Substitutions in a minibinder designed against ribonuclease VapC

The starting design was a helical minibinder of 64 residues that lay with its fourth helix against a mostly helical surface of the bacterial ribonuclease VapC. All structures described here were predicted, and every outcome was computed from those models rather than measured.

Target sequence: MVAADGSRRCDRVPRLKYLLDTHAFVWAAAEDDRLSAKAARVIATTAWEQLAISDVTLQEIGLLVHSRRLRLAGSPGTVLRPLLEFLTVLPITLDIAFTAPSLPLAHGDQFDRIIAATAKVHRLVLVSKDANIAEAGIVETLW

Starting binder sequence: MAERILERLKYVDKYGSKEQRYAIYRALLSQLSEEEFEEFIQFLIENGEYNFVITLRRFWRRLR

Backbone model:
Amino acid sequence: MVAADGSRRCDRVPRLKYLLDTHAFVWAAAEDDRLSAKAARVIATTAWEQLAISDVTLQEIGLLVHSRRLRLAGSPGTVLRPLLEFLTVLPITLDIAFTAPSLPLAHGDQFDRIIAATAKVHRLVLVSKDANIAEAGIVETLW
Amino acid sequence: MAERILERLKYVDKYGSKEQRYAIYRALLSQLSEEEFEEFIQFLIENGEYNFVITLRRFWRRLR
Repeated sequence: MVAADGSRRCDRVPRLKYLLDTHAFVWAAAEDDRLSAKAARVIATTAWEQLAISDVTLQEIGLLVHSRRLRLAGSPGTVLRPLLEFLTVLPITLDIAFTAPSLPLAHGDQFDRIIAATAKVHRLVLVSKDANIAEAGIVETLW
Repeated sequence: MAERILERLKYVDKYGSKEQRYAIYRALLSQLSEEEFEEFIQFLIENGEYNFVITLRRFWRRLR
């Protein structure tokens, strides 16, 4: 694995720049106009090798769809995979798992904490509408 | 010319089925050189049409 695909990406791979939170990713994938103009511009104009989501975002989407808090206009494979397959999916790591609970978020569920921690550990700009995360000053945010 | 293409994209986005939209995206992109595609993408960016940019870049990557 590392030899063939790594040589294509590892030898001077562009650095990741942006992490999309769950709603930003879903709205981009679904062509939803709730994506802000600034977030849409960044996603539209940034090389997709420099965009990421957390693997926990996939779990969150599954839960939101199951609970009917998010509705997709088709199967997940039809709606999400066309964009997802071009993005980097970052796994939760030991550093992220231990960073997430320590974040000074006044309010936020486990998904918010892990996503913010992922952005912090990887030094990414978090594309997120969440004003609480922005005001906490944990990571640079964009919306 | 780019304006007419954008008007067609907006029309099919508003009134067309998903299958009609995607057929038009493929037909448009199959006719463009890489330079023409980048010029059209720049036109869309200048007009604030970022969702079309995201969608068309996705289709372009799949045509490679």

Early in that helix, the binder's Y50, V53 and I54 covered a patch formed by target A40, R41, I43 and A44, while R57 hydrogen-bonded to the target backbone. Further along, R58 and R61 lay against target W48, P82 and F86, and salt bridges joined R58 to target E31 and R62 to target E85. From helix 2, R21 also paired with target E31, and from helix 3, I45 rested on target T45. Each variant was made from the best design so far, the baseline, and compared with it.

The first variant, I45->N + R62->Q, ranked far lower than the starting design, which remained the baseline. It removed both the hydrophobic side chain on target T45 and the charge paired with target E85. The binder could no longer be placed reliably, and either substitution might have been responsible.

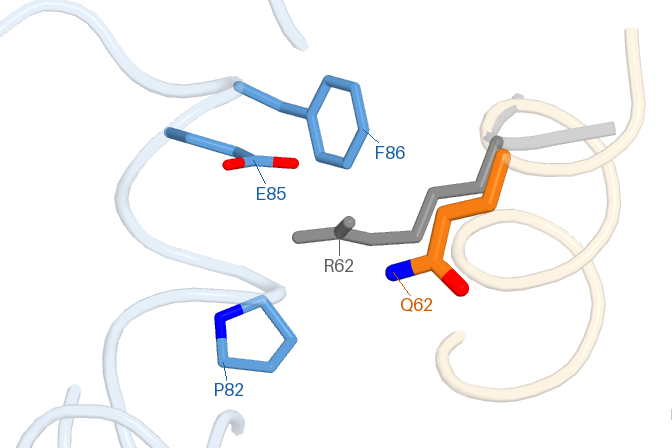
R62->Q overlaid on the earlier pose near target P82, E85 and F86, with the old side chain gray, the new one orange and target residues blue. Each close-up shows one of several predicted models, with close polar atoms joined by dashes; the description keeps to bonds found in a majority of the models.

N51->H, in helix 4, ranked higher and became the baseline. The asparagine had only grazed target loop residues D32, D33 and L35. Histidine settled against target E31 and L35 and hydrogen-bonded to the backbone of target D32, suggesting that this loop suited a larger ring offering both surface contact and a polar partner.

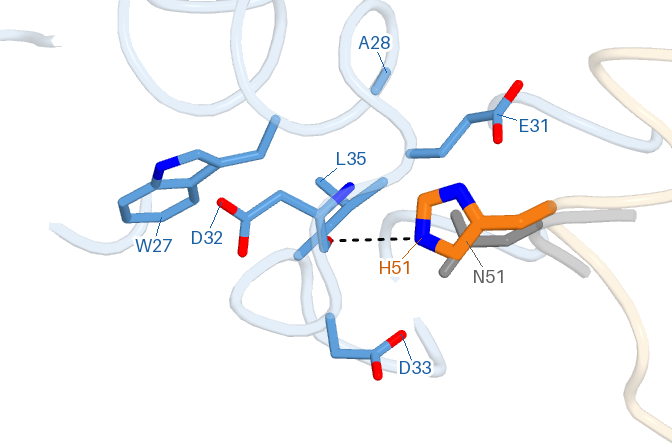
N51->H beside target E31, D32, D33 and L35.

With R21->P + R58->P, the ranking hardly moved, and the pair was not kept. Both positions lost their salt bridges to target E31, although P58 still met target P82 and F86, and binder I54 gained contact with target L83. Proline usually disrupts helices, so the contacts do not readily explain this tolerance.

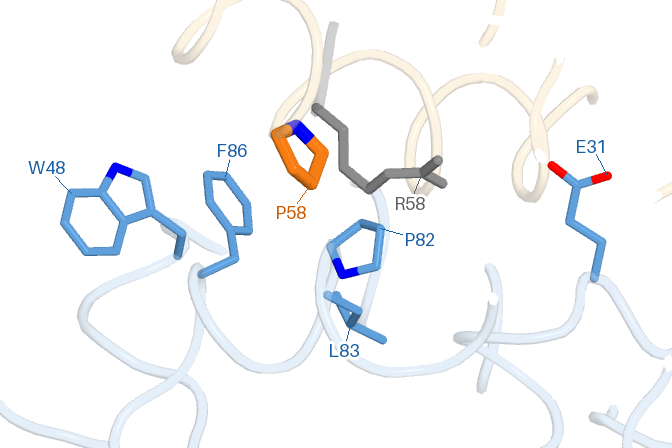
R58->P with target E31, W48, P82, L83 and F86.

R21->K + L29->V, both in helix 2, ranked higher and were carried forward together. Lysine preserved the salt bridge to target E31, while position 29 had no consistent contact with the target before or after. The contacts give no clear reason for the gain, and neither substitution can be credited alone.

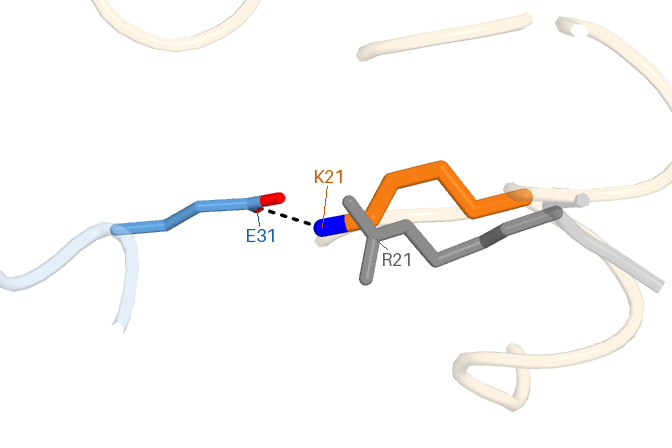
R21->K beside target E31.

Y50->H + R58->W ranked far lower and was dropped. In the baseline, Y50 lay across target A37, A40, R41 and A44, and R58 now lay along target W48, P82, L83 and F86. The variant had no dependable placement. A smaller, more polar ring may have covered the first patch poorly, or tryptophan may have crowded the second.

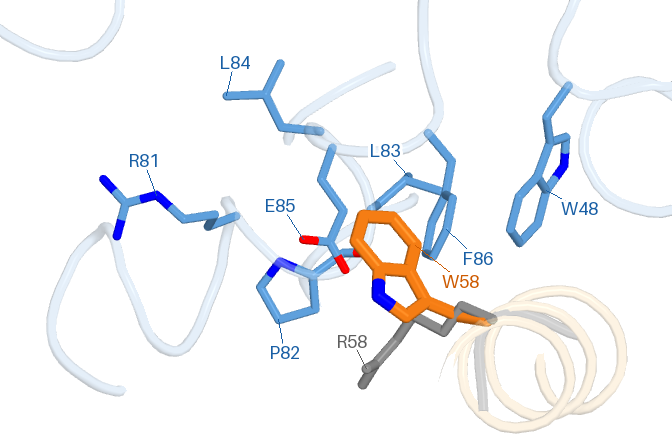
R58->W overlaid on the earlier pose near target W48, P82, L83 and F86.

Next came R58->F + R62->Y, which ranked far lower and left the baseline unchanged. Aromatic rings replaced the flexible arginine beside target W48 and F86 and the arginine paired with target E85, and no convincing complex emerged. Rigid bulk at 58 was again a plausible cause, though the change at 62 could also have contributed.

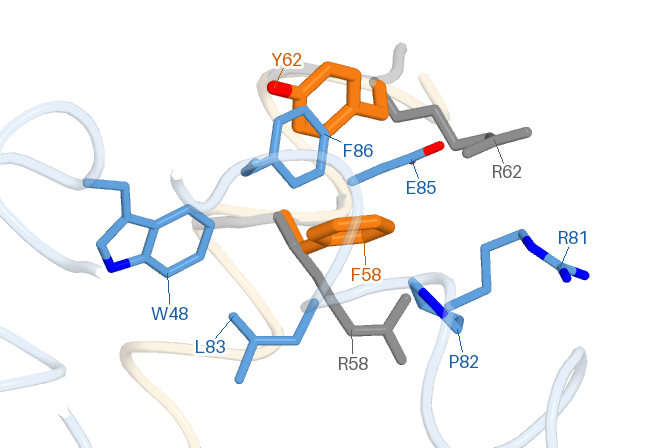
R58->F + R62->Y overlaid on the earlier pose near target W48, P82, E85 and F86.

R58->A ranked higher and was adopted. Alanine kept contact with target W48 and F86 while giving up target P82 and L83. Elsewhere, binder Y25 gained a hydrogen bond to target E31, and R62 came to rest on target F86. A methyl group probably fitted this hydrophobic spot more easily than a long, charged side chain, letting its neighbors settle.

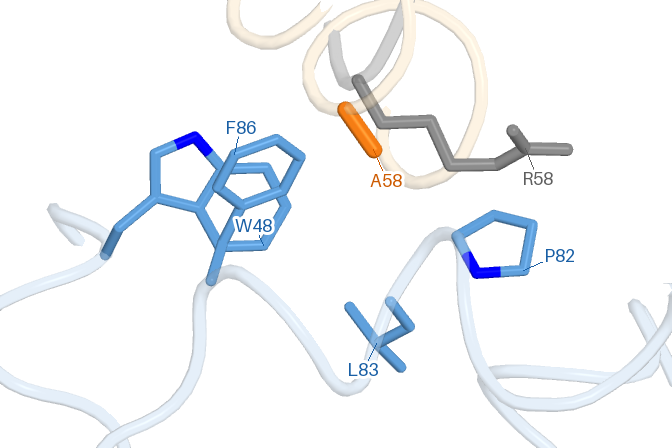
R58->A among target W48, P82, L83 and F86.

R62->F, near the end of helix 4, ranked lower, so arginine stayed. Phenylalanine touched target R81 and E85 as well as F86, binder K18 gained a hydrogen bond to the backbone of target A30, and A58 reached target P82. These added contacts do not explain the decline, which may reflect the loss of positive charge near target E85.

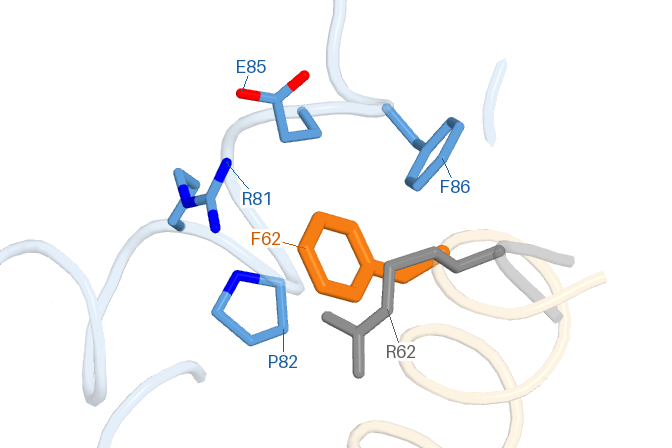
R62->F beside target R81, P82, E85 and F86.

At the same position, R62->D ranked lower and was set aside. Aspartate gave up the contact with target F86 and put a negative charge near target E85, while binder R61 lost a salt bridge it had by then formed with target E49. Repulsion and these losses probably outweighed the new packing of Y25 against target E31 and A58 against target P82.

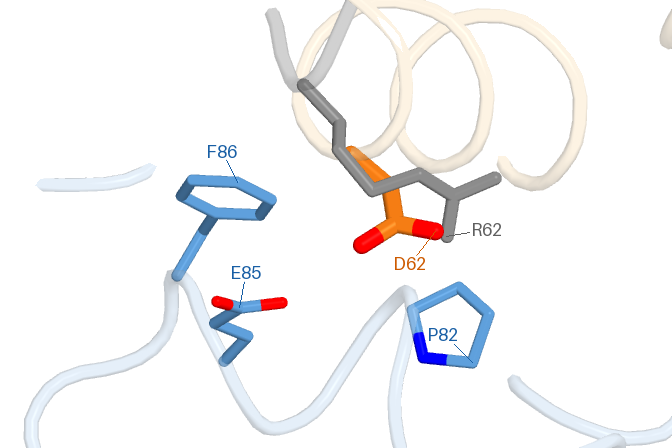
R62->D near target P82, E85 and F86.

The variant A58->S ranked lower, and alanine was retained. Serine touched the same target residues, W48 and F86, so the difference was presumably chemical. A hydroxyl tucked between aromatic side chains can lose its hydrogen bonds to water without finding a good replacement.

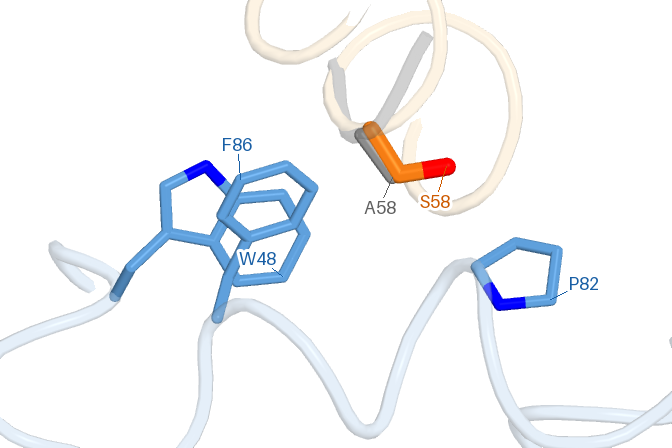
A58->S beside target W48, P82 and F86.

R57->I, in helix 4, ranked far lower and was discarded. Arginine had been hydrogen-bonding to the backbone of target A44 and T46 while lying against target W48. Isoleucine is shorter and its side chain cannot donate hydrogen bonds, a likely reason that the variant found no reliable position on the target.

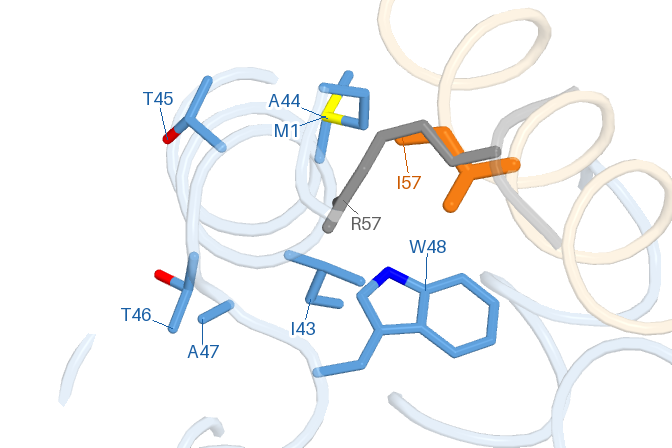
R57->I near target A44, T45, T46 and W48.

F40->L + I45->L, both in helix 3, ranked higher and became the baseline. Position 40 made no lasting target contact with either side chain, and L45 rested on target T45 as isoleucine had. The gain could have come from a subtly better fit there or from packing within the binder, but the contacts do not distinguish the two.

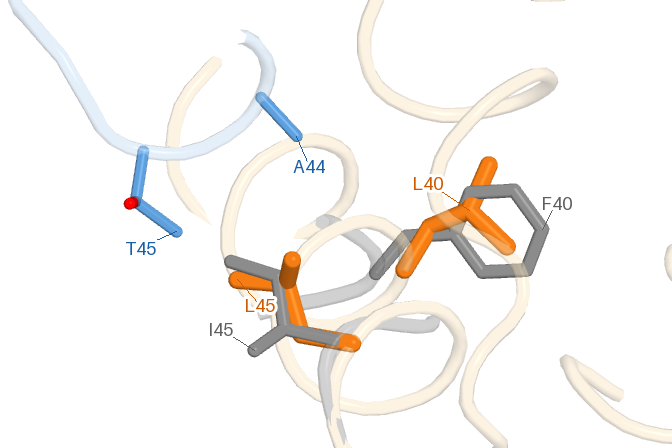
F40->L + I45->L with target A44 and T45.

Y22->W + R62->L ranked lower and was not carried forward. In helix 2, tryptophan lay against target T78 and P82, which tyrosine had only brushed. L62 kept the contact with target F86, but binder A58 lost its own. The result was consistent with a preference for arginine at 62, although the tryptophan's effect could not be separated.

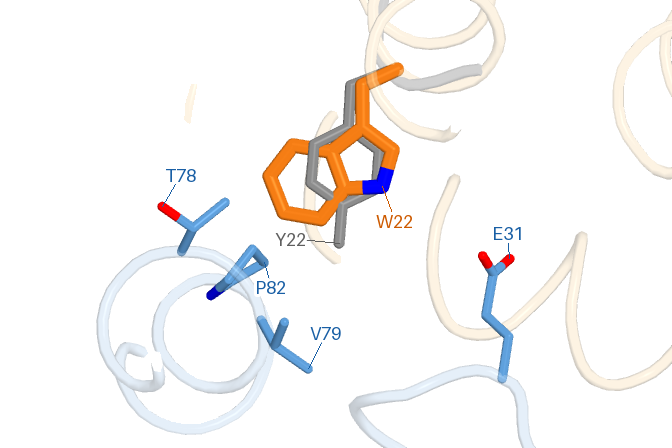
Y22->W near target E31, T78, V79 and P82.

Q20->E, in helix 2, left the ranking essentially unchanged, and the baseline stood. Neither glutamine nor glutamate engaged the target consistently, so the added negative charge apparently had little to attract or repel across the interface.

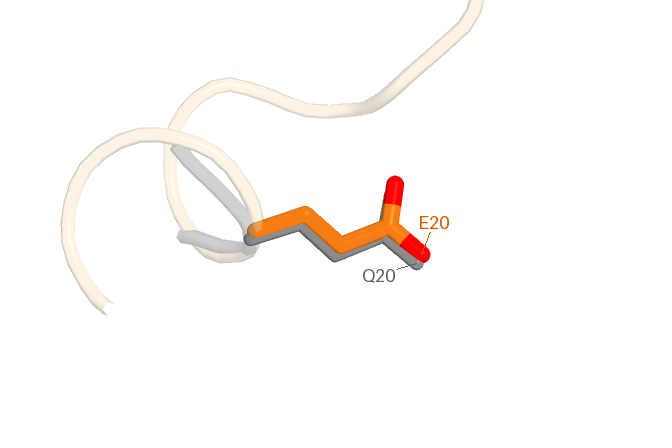
Q20->E, with no target residue close enough to be drawn.

S33->T, in a binder loop, ranked about level with the baseline and was not kept. Threonine adds only a methyl group to serine, and neither side chain had a stable contact with the target.

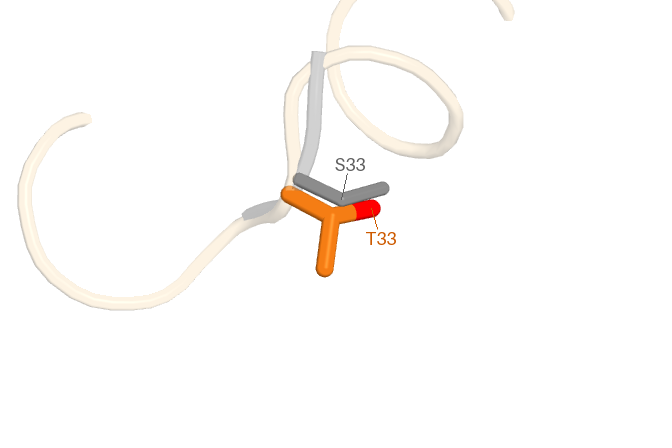
S33->T, with no target residue within drawing range.

With R61->Y, in helix 4, the design ranked lower, so arginine was retained. Tyrosine still lay against target W48 and F86 but could not make the salt bridge to target E49. Arginine seemed to suit the site because it could lie along the aromatic rings and also bring a positive charge to the neighboring acid.

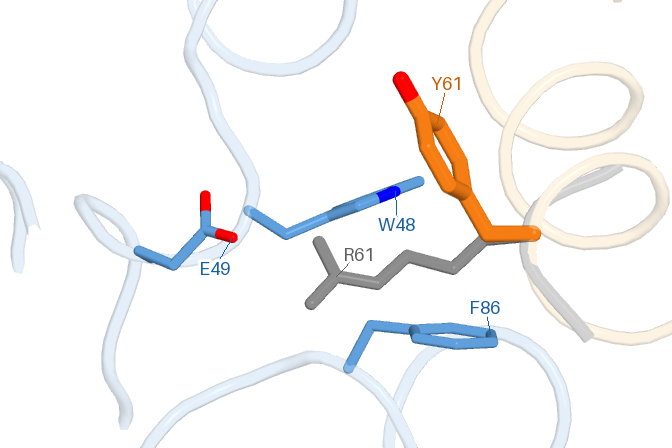
R61->Y beside target W48, E49 and F86.

Y50->R ranked far lower and was dropped. The tyrosine had covered target A40, R41 and A44, and the variant could not be docked with confidence. A flat ring probably suited the shallow surface left by the alanines, whereas arginine removed that ring and would have brought a like charge toward target R41.

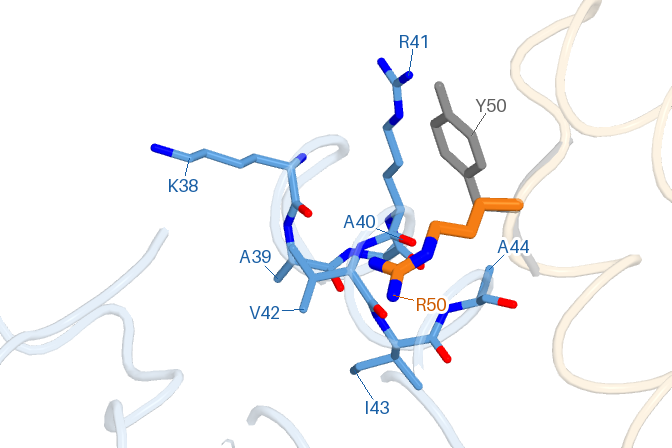
Y50->R overlaid on the earlier pose near target A40, R41 and A44.

In helix 2, Y25->D ranked lower, and tyrosine stayed. The short aspartate lost the hydrogen bond to target E31 and found no other regular partner. Binder K18 gained a salt bridge to target E31 and a contact with target T78, and K21 leaned against that same glutamate, but these adjustments apparently did not compensate.

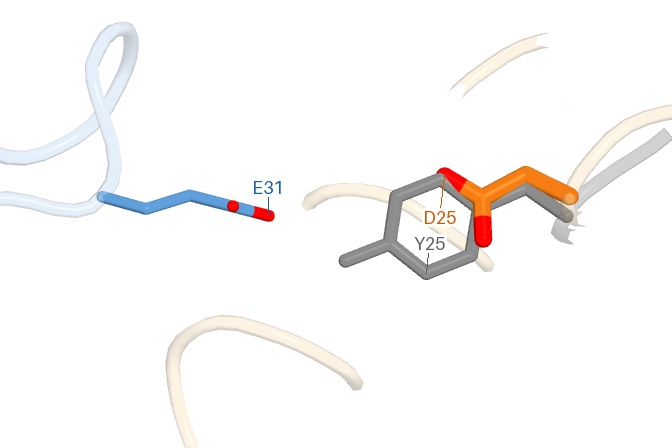
Y25->D near target E31.

R57->Q ranked far lower and was not adopted. Glutamine only skimmed target A44 and W48, and the hydrogen bonds to the backbone of target A44 and T46 were gone. Together with the isoleucine result, this suggested that neither polarity nor hydrophobicity was enough, and that the site depended on arginine's reach and hydrogen-bonding head.

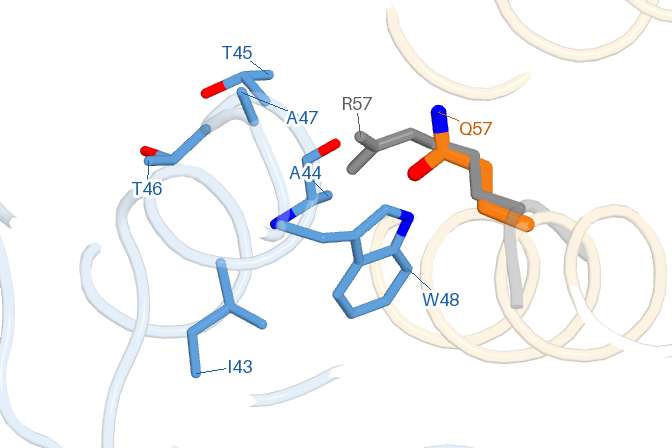
R57->Q near target A44, T45, T46 and W48.

The best design overall carried R21->K + L29->V + F40->L + I45->L + N51->H + R58->A. It ranked far higher than the starting design, and its interface was predicted with confidence.

Final binder sequence: MAERILERLKYVDKYGSKEQKYAIYRALVSQLSEEEFEELIQFLLENGEYHFVITLRAFWRRLR

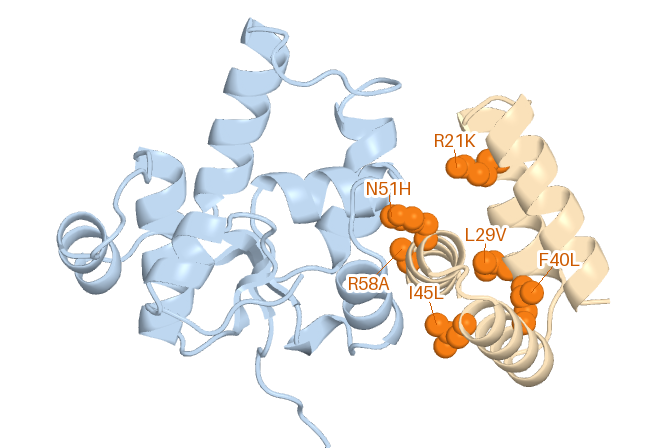
The whole final complex, with the target pale blue, the binder pale orange and the side chains that differ from the start shown as orange spheres.

Against this surface of VapC, the predictions favor a binder whose fourth helix carries most of the interface. They favor tyrosine at 50 over the alanine-rich target patch around A40 and A44, supported by the hydrophobic V53 and I54, which were never varied, and by an aliphatic residue at 45 against target T45. Arginine at 57 appears especially important for predicted binding, since it reaches the target backbone while lying on target W48. Around target E31, the models favor polar partners with enough reach: histidine at 51, tyrosine at 25 and a positive side chain at 21, alongside the unchanged T55.

At the patch formed by target W48, P82 and F86, the predictions favor a small nonpolar alanine at 58, next to the binder's F59, and arginines at 61 and 62, which can rest on aromatic rings while carrying positive charge near target E49 and E85. They argue against replacing binder R57, R61 or R62, and against arginine at 50, serine at 58 or an acid at 25 or 62. Large aromatic rings at 58 also look unfavorable, though they were tried only alongside other substitutions.